Scientist: The target is an ASCH domain-containing protein: MEYRVRAKFVLKKLPAFYQVLVDGTVANQKPDGAEIVSSMKQAKITGPDTIEWFETCYCPSPLKHERETVYDEYLENIETDLVQERGEIEGDSFWSFLEIHSKT

The starting nanobody, numbered sequentially along its chain, is: EVQLVESGGGLVQAGGSLRLSCAASGFTVGDYIMDWYRQAPGKQRVVVASIHTDGVTVYSNSVKGRFTISRDNAKNTVYLQMNSLKPEDTAVYYCAALTDDEDGHLIIYWGQGTQVTVSS

Modelled complex:
């Protein structure tokens, strides 16, 4: 199933979030770690502290495993909408923002 | 009232240089994370440089070594020195100040933008 996901990021948590996204910690998680990293690389900033992305999940509860293992640690107010297919999201690159604001 | 006013944009030949200024009012630039963003035609707006409150500077890979962000606290102004300019640097450049609200949520104050055009 394809979901459009919206969440709030927390500026002071971004260094730790970026670290686990790039050092292999998240990428090596089964079954969804690589998709989580890809999702964050494609995420768009759609508000001052808000990001949106698309994620594929087959869980009975939307993104249950991804939230419990990664997203709930670093993001807040996660909302999911089931969609037929991935569309376009207008916004600034979250990954560029992470790279710039994670090195302090 | 927080205001950010960019200046210094213009037309420049490839290989040339420009210095952008961001004059701030309503806050002290040294107390905020100050960013430069750019938006090229048909592309998403991206952050290219940041100066943090402790004075640490960070750059995107696309501008590292060519651009320098700095601030002058006496003038309450942030600068972007852009050297070795390329046509792909053509964009509207925005200054931004990052702060939190009382709940810890990020607030971004934006300037109006200044056009930089690099011709070949």
């Amino acid at each position: 199933m394809e979901y459009r996901v919206r969440a709030k990021f927390v500026l002071k948590k971004l260094p730790a979030f970026y670290q686990v996204l790039v050092d292999g910690t998240v990428a090596n998680q089964k079954p969804d770690g690589a998709e989580i990293v890809s999702s964050m690389k494609q995420a768009k900033i759609t508000g001052p502290d808000t990001i949106e992305w698309f994620e594929t999940c087959y869980c009975p509860s939307p993104l249950k495993h991804e939230r419990e293992t990664v997203y709930d640690e670093y993001l807040e107010n996660i909302e999911t909408d089931l969609v037929q297919e991935r569309g376009e999201i207008e916004g600034d690159s979250f990954w560029s923002f992470l790279e710039i604001h994670s090195k302090t | 009232e927080v205001q950010l006013v960019e200046s210094g944009g213009g037309l420049v030949q490839a290989g040339g240089s420009l210095r952008l200024s961001c004059a701030a009012s309503g806050f002290t630039v040294g107390d905020y994370i100050m960013d430069w963003y750019r938006q090229a035609p048909g592309k998403q707006r991206v952050v290219v440089a940041s100066i943090h409150t402790d004075g640490v500077t960070v750059y995107s890979n696309s501008v590292k070594g060519r651009f320098t962000i700095s601030r002058d606290n006496a003038k309450n102004t942030v600068y972007l020195q852009m050297n070795s300019l390329k046509p792909e640097d053509t964009a509207v450049y925005y200054c931004a100040a990052l702060t939190d609200d009382e709940d810890g949520h990020l607030i971004i104050y934006w300037g109006q933008g200044t056009q930089v055009t690099v011709s070949s």

Colleague: Every structure and binding outcome here comes from prediction rather than measurement.

Scientist: What happens with Ser50 to Trp and Val58 to Phe, in the binder's CDR2 loop?

Colleague: They are expected to hurt badly. Val58 originally rests against target Ile100 and Lys103, while Ser50 grazes target Ile100 and His101. Two large rings may crowd this patch, but the variant cannot be placed reliably.

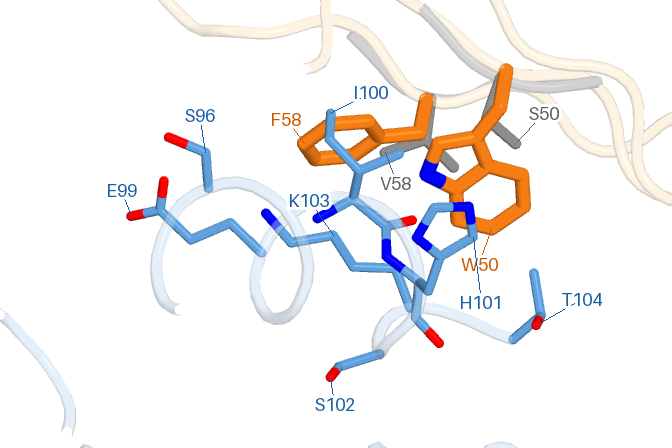
Ser50 to Trp and Val58 to Phe overlaid on the earlier pose, with old side chains gray, new ones orange, and target residues, including Ile100 and Lys103, blue. Only one of the repeated predictions is pictured each time, with dashes for its possible hydrogen bonds; the text follows the consensus of the predictions, so the two can differ.

Scientist: Back on the starting design, what about Asp35 to Ser, Leu106 to His and Ile108 to Val?

Colleague: Predicted binding is far worse, with no dependable pose. Losing Asp35's hydrogen bond to target His101, or Leu106's packing around target Phe9 and Pro48, could be responsible.

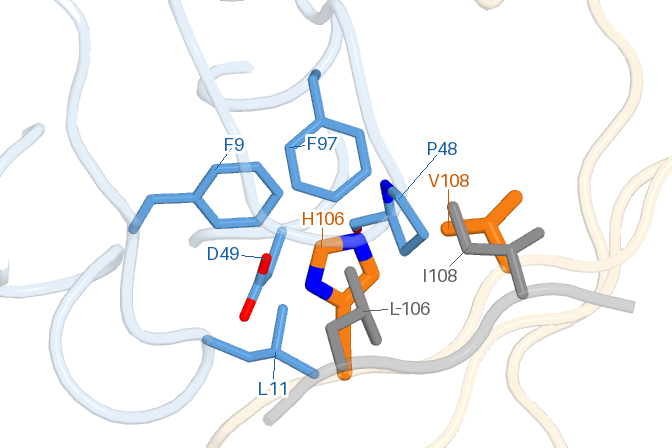
Leu106 to His and Ile108 to Val, near target Phe9 and Pro48.

Scientist: And Thr99 to Lys, Gly104 to Asp and His105 to Asn, in CDR3?

Colleague: The modelled interface improves greatly, making this the running best. Unlike glycine, Asp104 meets target Val10 and forms a salt bridge with target Lys12. Position 105 trades contact with target Asp49 for a hydrogen bond to target Lys8, while Lys99 has no steady partner. Oxygen-bearing side chains plausibly suit the target's two lysines, though no mutation is isolated.

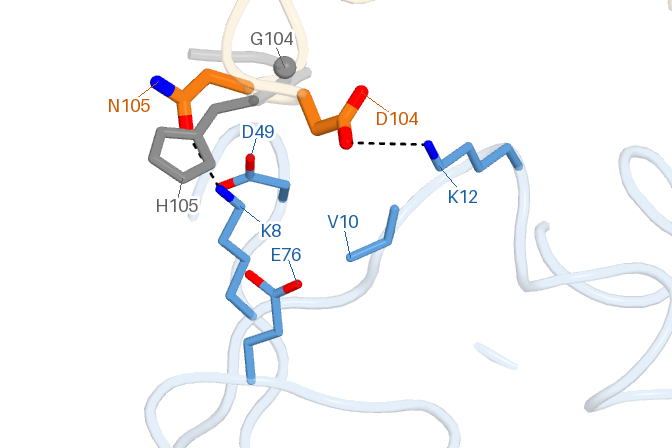
Gly104 to Asp and His105 to Asn, with target Lys8, Val10 and Lys12.

Scientist: From there, Val58 to Ile, Asp104 to Pro and Leu106 to Phe?

Colleague: That step comes out far behind in the prediction. Proline cannot keep the salt bridge, and phenylalanine may fit leucine's site poorly, but the pose is too uncertain to tell.

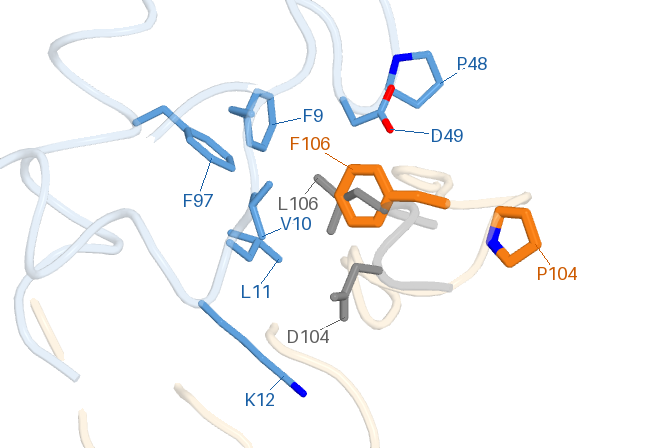
Asp104 to Pro and Leu106 to Phe, near target Phe9, Lys12 and Pro48.

Scientist: How about Ser50 to Tyr, Val58 to Met and Asp100 to Ala?

Colleague: Predicted binding is about the same, so none is kept. Tyr50 settles against target Ile100 and His101, Met58 retains valine's partners, and binder position 100 loses contact with target Leu11. Gain and loss may cancel.

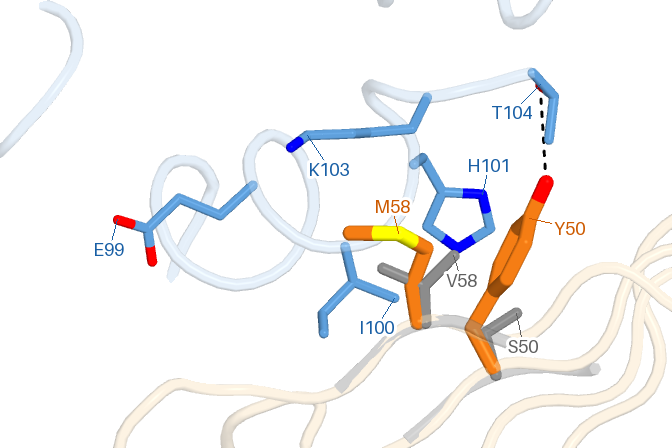
Ser50 to Tyr and Val58 to Met, beside target Ile100, His101 and Lys103.

Scientist: What does His52 to Lys do in CDR2?

Colleague: It is expected to help, and joins the running best. Histidine only brushed the target's C-terminal region, whereas lysine hydrogen-bonds to target His101 and the backbone of target Ile100. Its flexible reach probably suits this helix end.

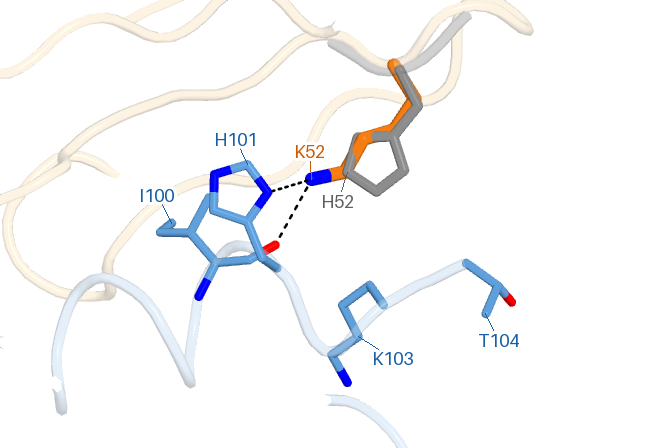
His52 to Lys, with target Ile100 and His101.

Scientist: And Asp103 to Pro in CDR3?

Colleague: The modelled interface deteriorates. Asp103 hardly reached target Lys8, but with proline there, neighboring Asp104 loses its salt bridge. Proline may constrain the loop unfavorably.

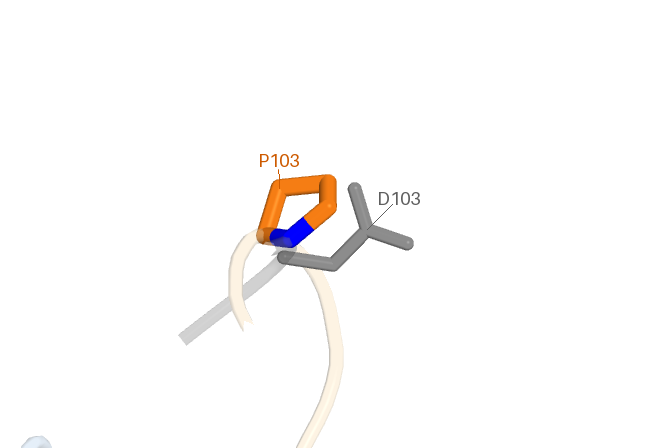
Asp103 to Pro, with no target residue close enough to draw.

Scientist: What about Asp104 to Glu?

Colleague: The prediction is essentially level, and Asp104 stays. Glutamate preserves the packing and the bridge to target Lys12, but approaches the similarly charged target Glu76. Extra length apparently buys nothing.

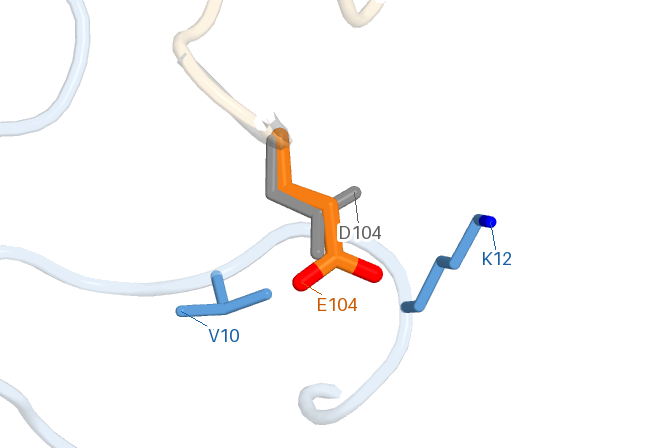
Asp104 to Glu, beside target Val10 and Lys12.

Scientist: Tyr59 to Leu with Asp100 to Gly?

Colleague: Expected binding hardly changes, so neither carries forward. Position 59 remains peripheral. Glycine gives up target Leu11, while framework Val47 gains packing against target Ser96, perhaps compensating.

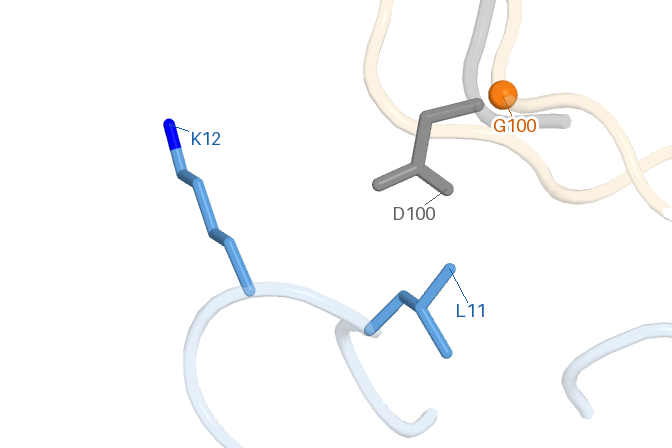
Asp100 to Gly, near target Leu11 and Lys12.

Scientist: How does Ile33 to His fare in CDR1?

Colleague: It is predicted to bind worse. Histidine lies against target Leu11 and His101, which isoleucine only skimmed, and binder Asp100 gains a hydrogen bond to the backbone of target Lys12. These added contacts don't explain the decline.

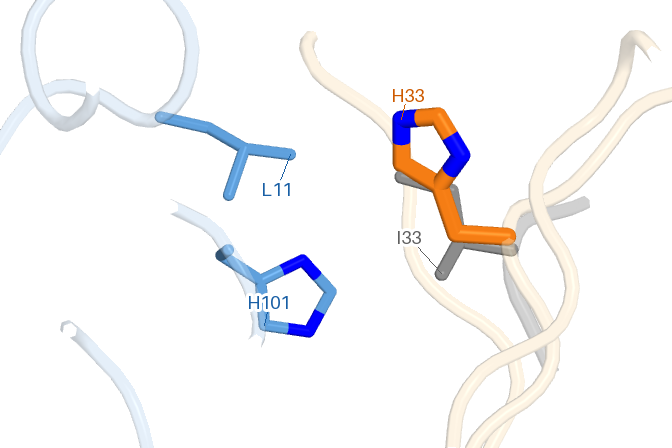
Ile33 to His, with target Leu11 and His101.

Scientist: And Val56 to Leu, Asn105 to Tyr and Leu106 to Lys?

Colleague: They are predicted to destabilize the complex severely. Leu56 reaches target Thr104 and Tyr105 meets target Leu11, but the hydrogen bonds to target Lys8, Asp49 and Ile100 disappear, along with the Lys12 bridge. Lys106 also loses target Phe9. The new packing seemingly cannot repay those losses.

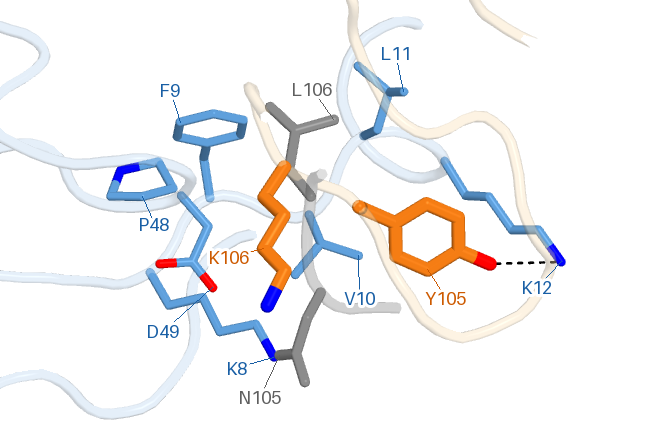
Asn105 to Tyr and Leu106 to Lys, near target Lys8, Phe9 and Asp49.

Scientist: What about Leu106 to Tyr alone?

Colleague: The modelled interface deteriorates sharply. Tyrosine still touches target Phe9, Pro48 and Asp49, but loses the backbone hydrogen bond to Asp49. The bonds from Asn105 to target Lys8 and Lys52 to target Ile100 also go, suggesting that the larger ring unseats the binder.

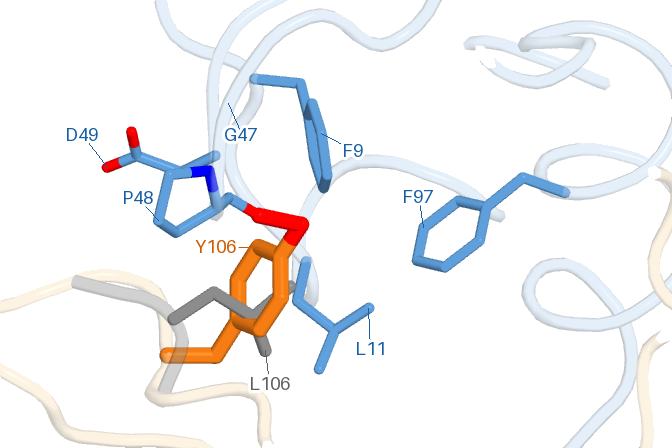
Leu106 to Tyr, beside target Phe9, Pro48 and Asp49.

Scientist: Asp35 to Glu, Leu98 to Gln and Leu106 to Met?

Colleague: This step is expected to hurt greatly, and yields no trustworthy pose. It lengthens the acid that bonded to target His101, makes the leucine against target Phe97 polar, and reshapes position 106. Any of these could matter.

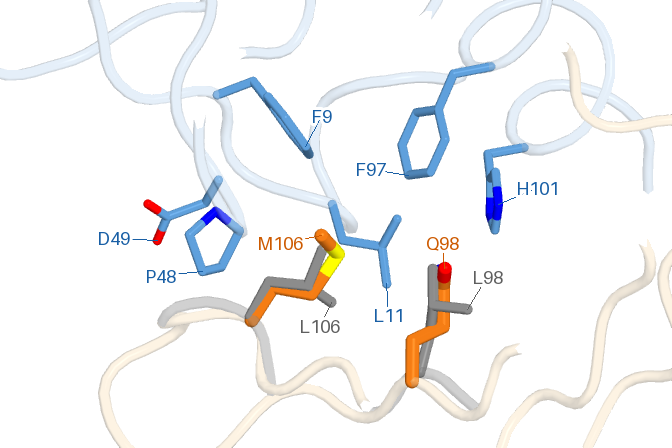
Leu98 to Gln and Leu106 to Met, near target Phe9, Pro48 and Phe97.

Scientist: What does Lys52 to Ser do?

Colleague: It comes out behind in the prediction. Both hydrogen bonds to the target helix vanish, presumably because serine, although polar, is too short.

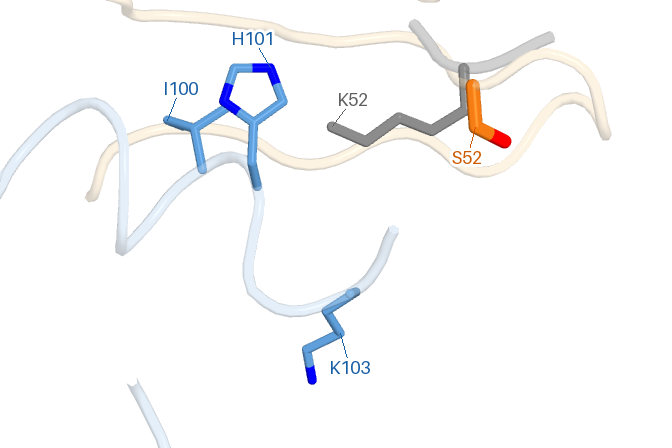
Lys52 to Ser, with target Ile100 and His101.

Scientist: And Asp35 to Phe, Val58 to Leu and Asn105 to Ser?

Colleague: That variant is predicted to bind far worse, and its placement is unresolved. Phenylalanine cannot replace the hydrogen bond to target His101, and serine may fall short of target Lys8. Leu58's share is unknown.

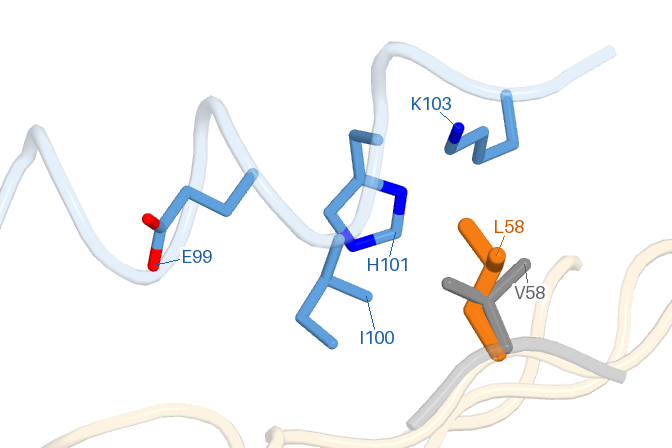
Val58 to Leu overlaid on the earlier pose, near target Ile100 and Lys103.

Scientist: How about Asp103 to Ile with Asn105 to Arg?

Colleague: The pair is predicted to destabilize the complex. Ile103 finds no steady partner, and Arg105 loses the hydrogen bond to target Lys8, probably because arginine is positive and cannot accept one from lysine.

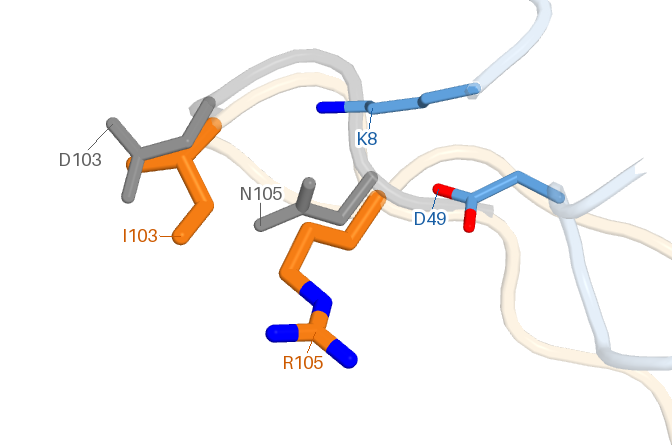
Asp103 to Ile and Asn105 to Arg, with target Lys8 and Asp49.

Scientist: And Asp100 to Thr with Ile108 to Val?

Colleague: They are expected to help, and both enter the running best. These CDR3 positions keep their respective partners, target Leu11 and Pro48, so the contacts don't explain the gain. Uncharged threonine might suit a leucine neighbor, but either mutation could be responsible.

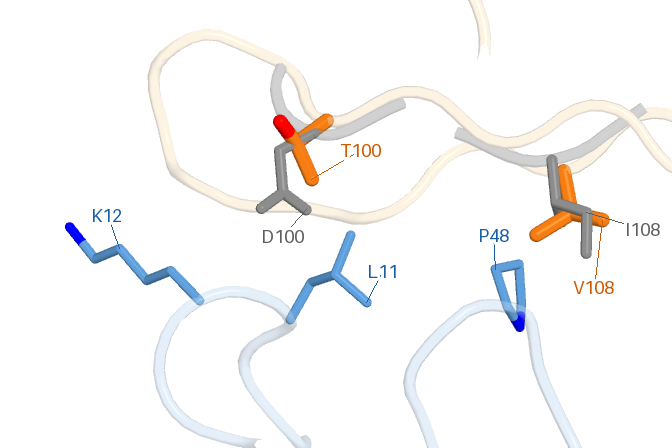
Asp100 to Thr and Ile108 to Val, beside target Leu11 and Pro48.

Scientist: Which design ranks highest overall?

Colleague: That one, predicted to bind far better than the start. It carries His52 to Lys, Thr99 to Lys, Asp100 to Thr, Gly104 to Asp, His105 to Asn and Ile108 to Val: EVQLVESGGGLVQAGGSLRLSCAASGFTVGDYIMDWYRQAPGKQRVVVASIKTDGVTVYSNSVKGRFTISRDNAKNTVYLQMNSLKPEDTAVYYCAALKTDEDDNLIVYWGQGTQVTVSS

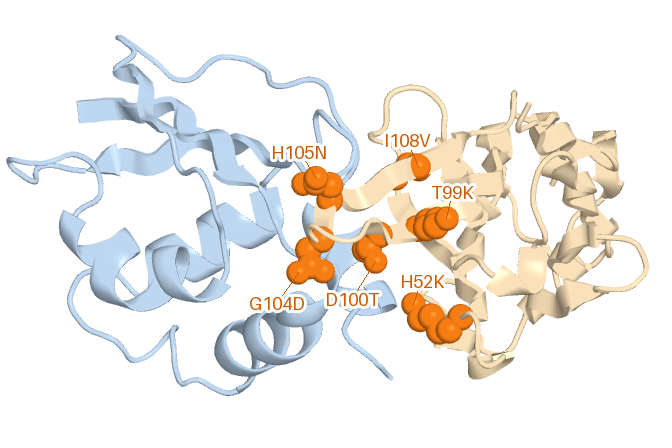
The final complex, with the target pale blue, the binder pale orange, and side chains differing from the start as orange spheres.

Scientist: So what does this target want from a binder?

Colleague: In CDR3, the predictions favor an acid at 104 for target Lys12, a hydrogen-bond acceptor at 105 for target Lys8, and leucine at 106 against target Phe9 and Pro48, with Thr100 and Val108 preferred as a pair.

Along the target helix, they favor a long donor, lysine, at binder position 52. Binder Asp35 bonds to target His101, binder Val47, Val58 and Leu98 cover the nonpolar target Phe97 and Ile100, and framework Arg45 pairs with target Asp92, though no step isolates those contributions.

They disfavor proline at binder position 103, serine at 52, histidine at 33 and especially tyrosine at 106. Every variant replacing Leu106 falls far behind, and added packing is no assurance of better predicted binding, particularly when hydrogen bonds are lost.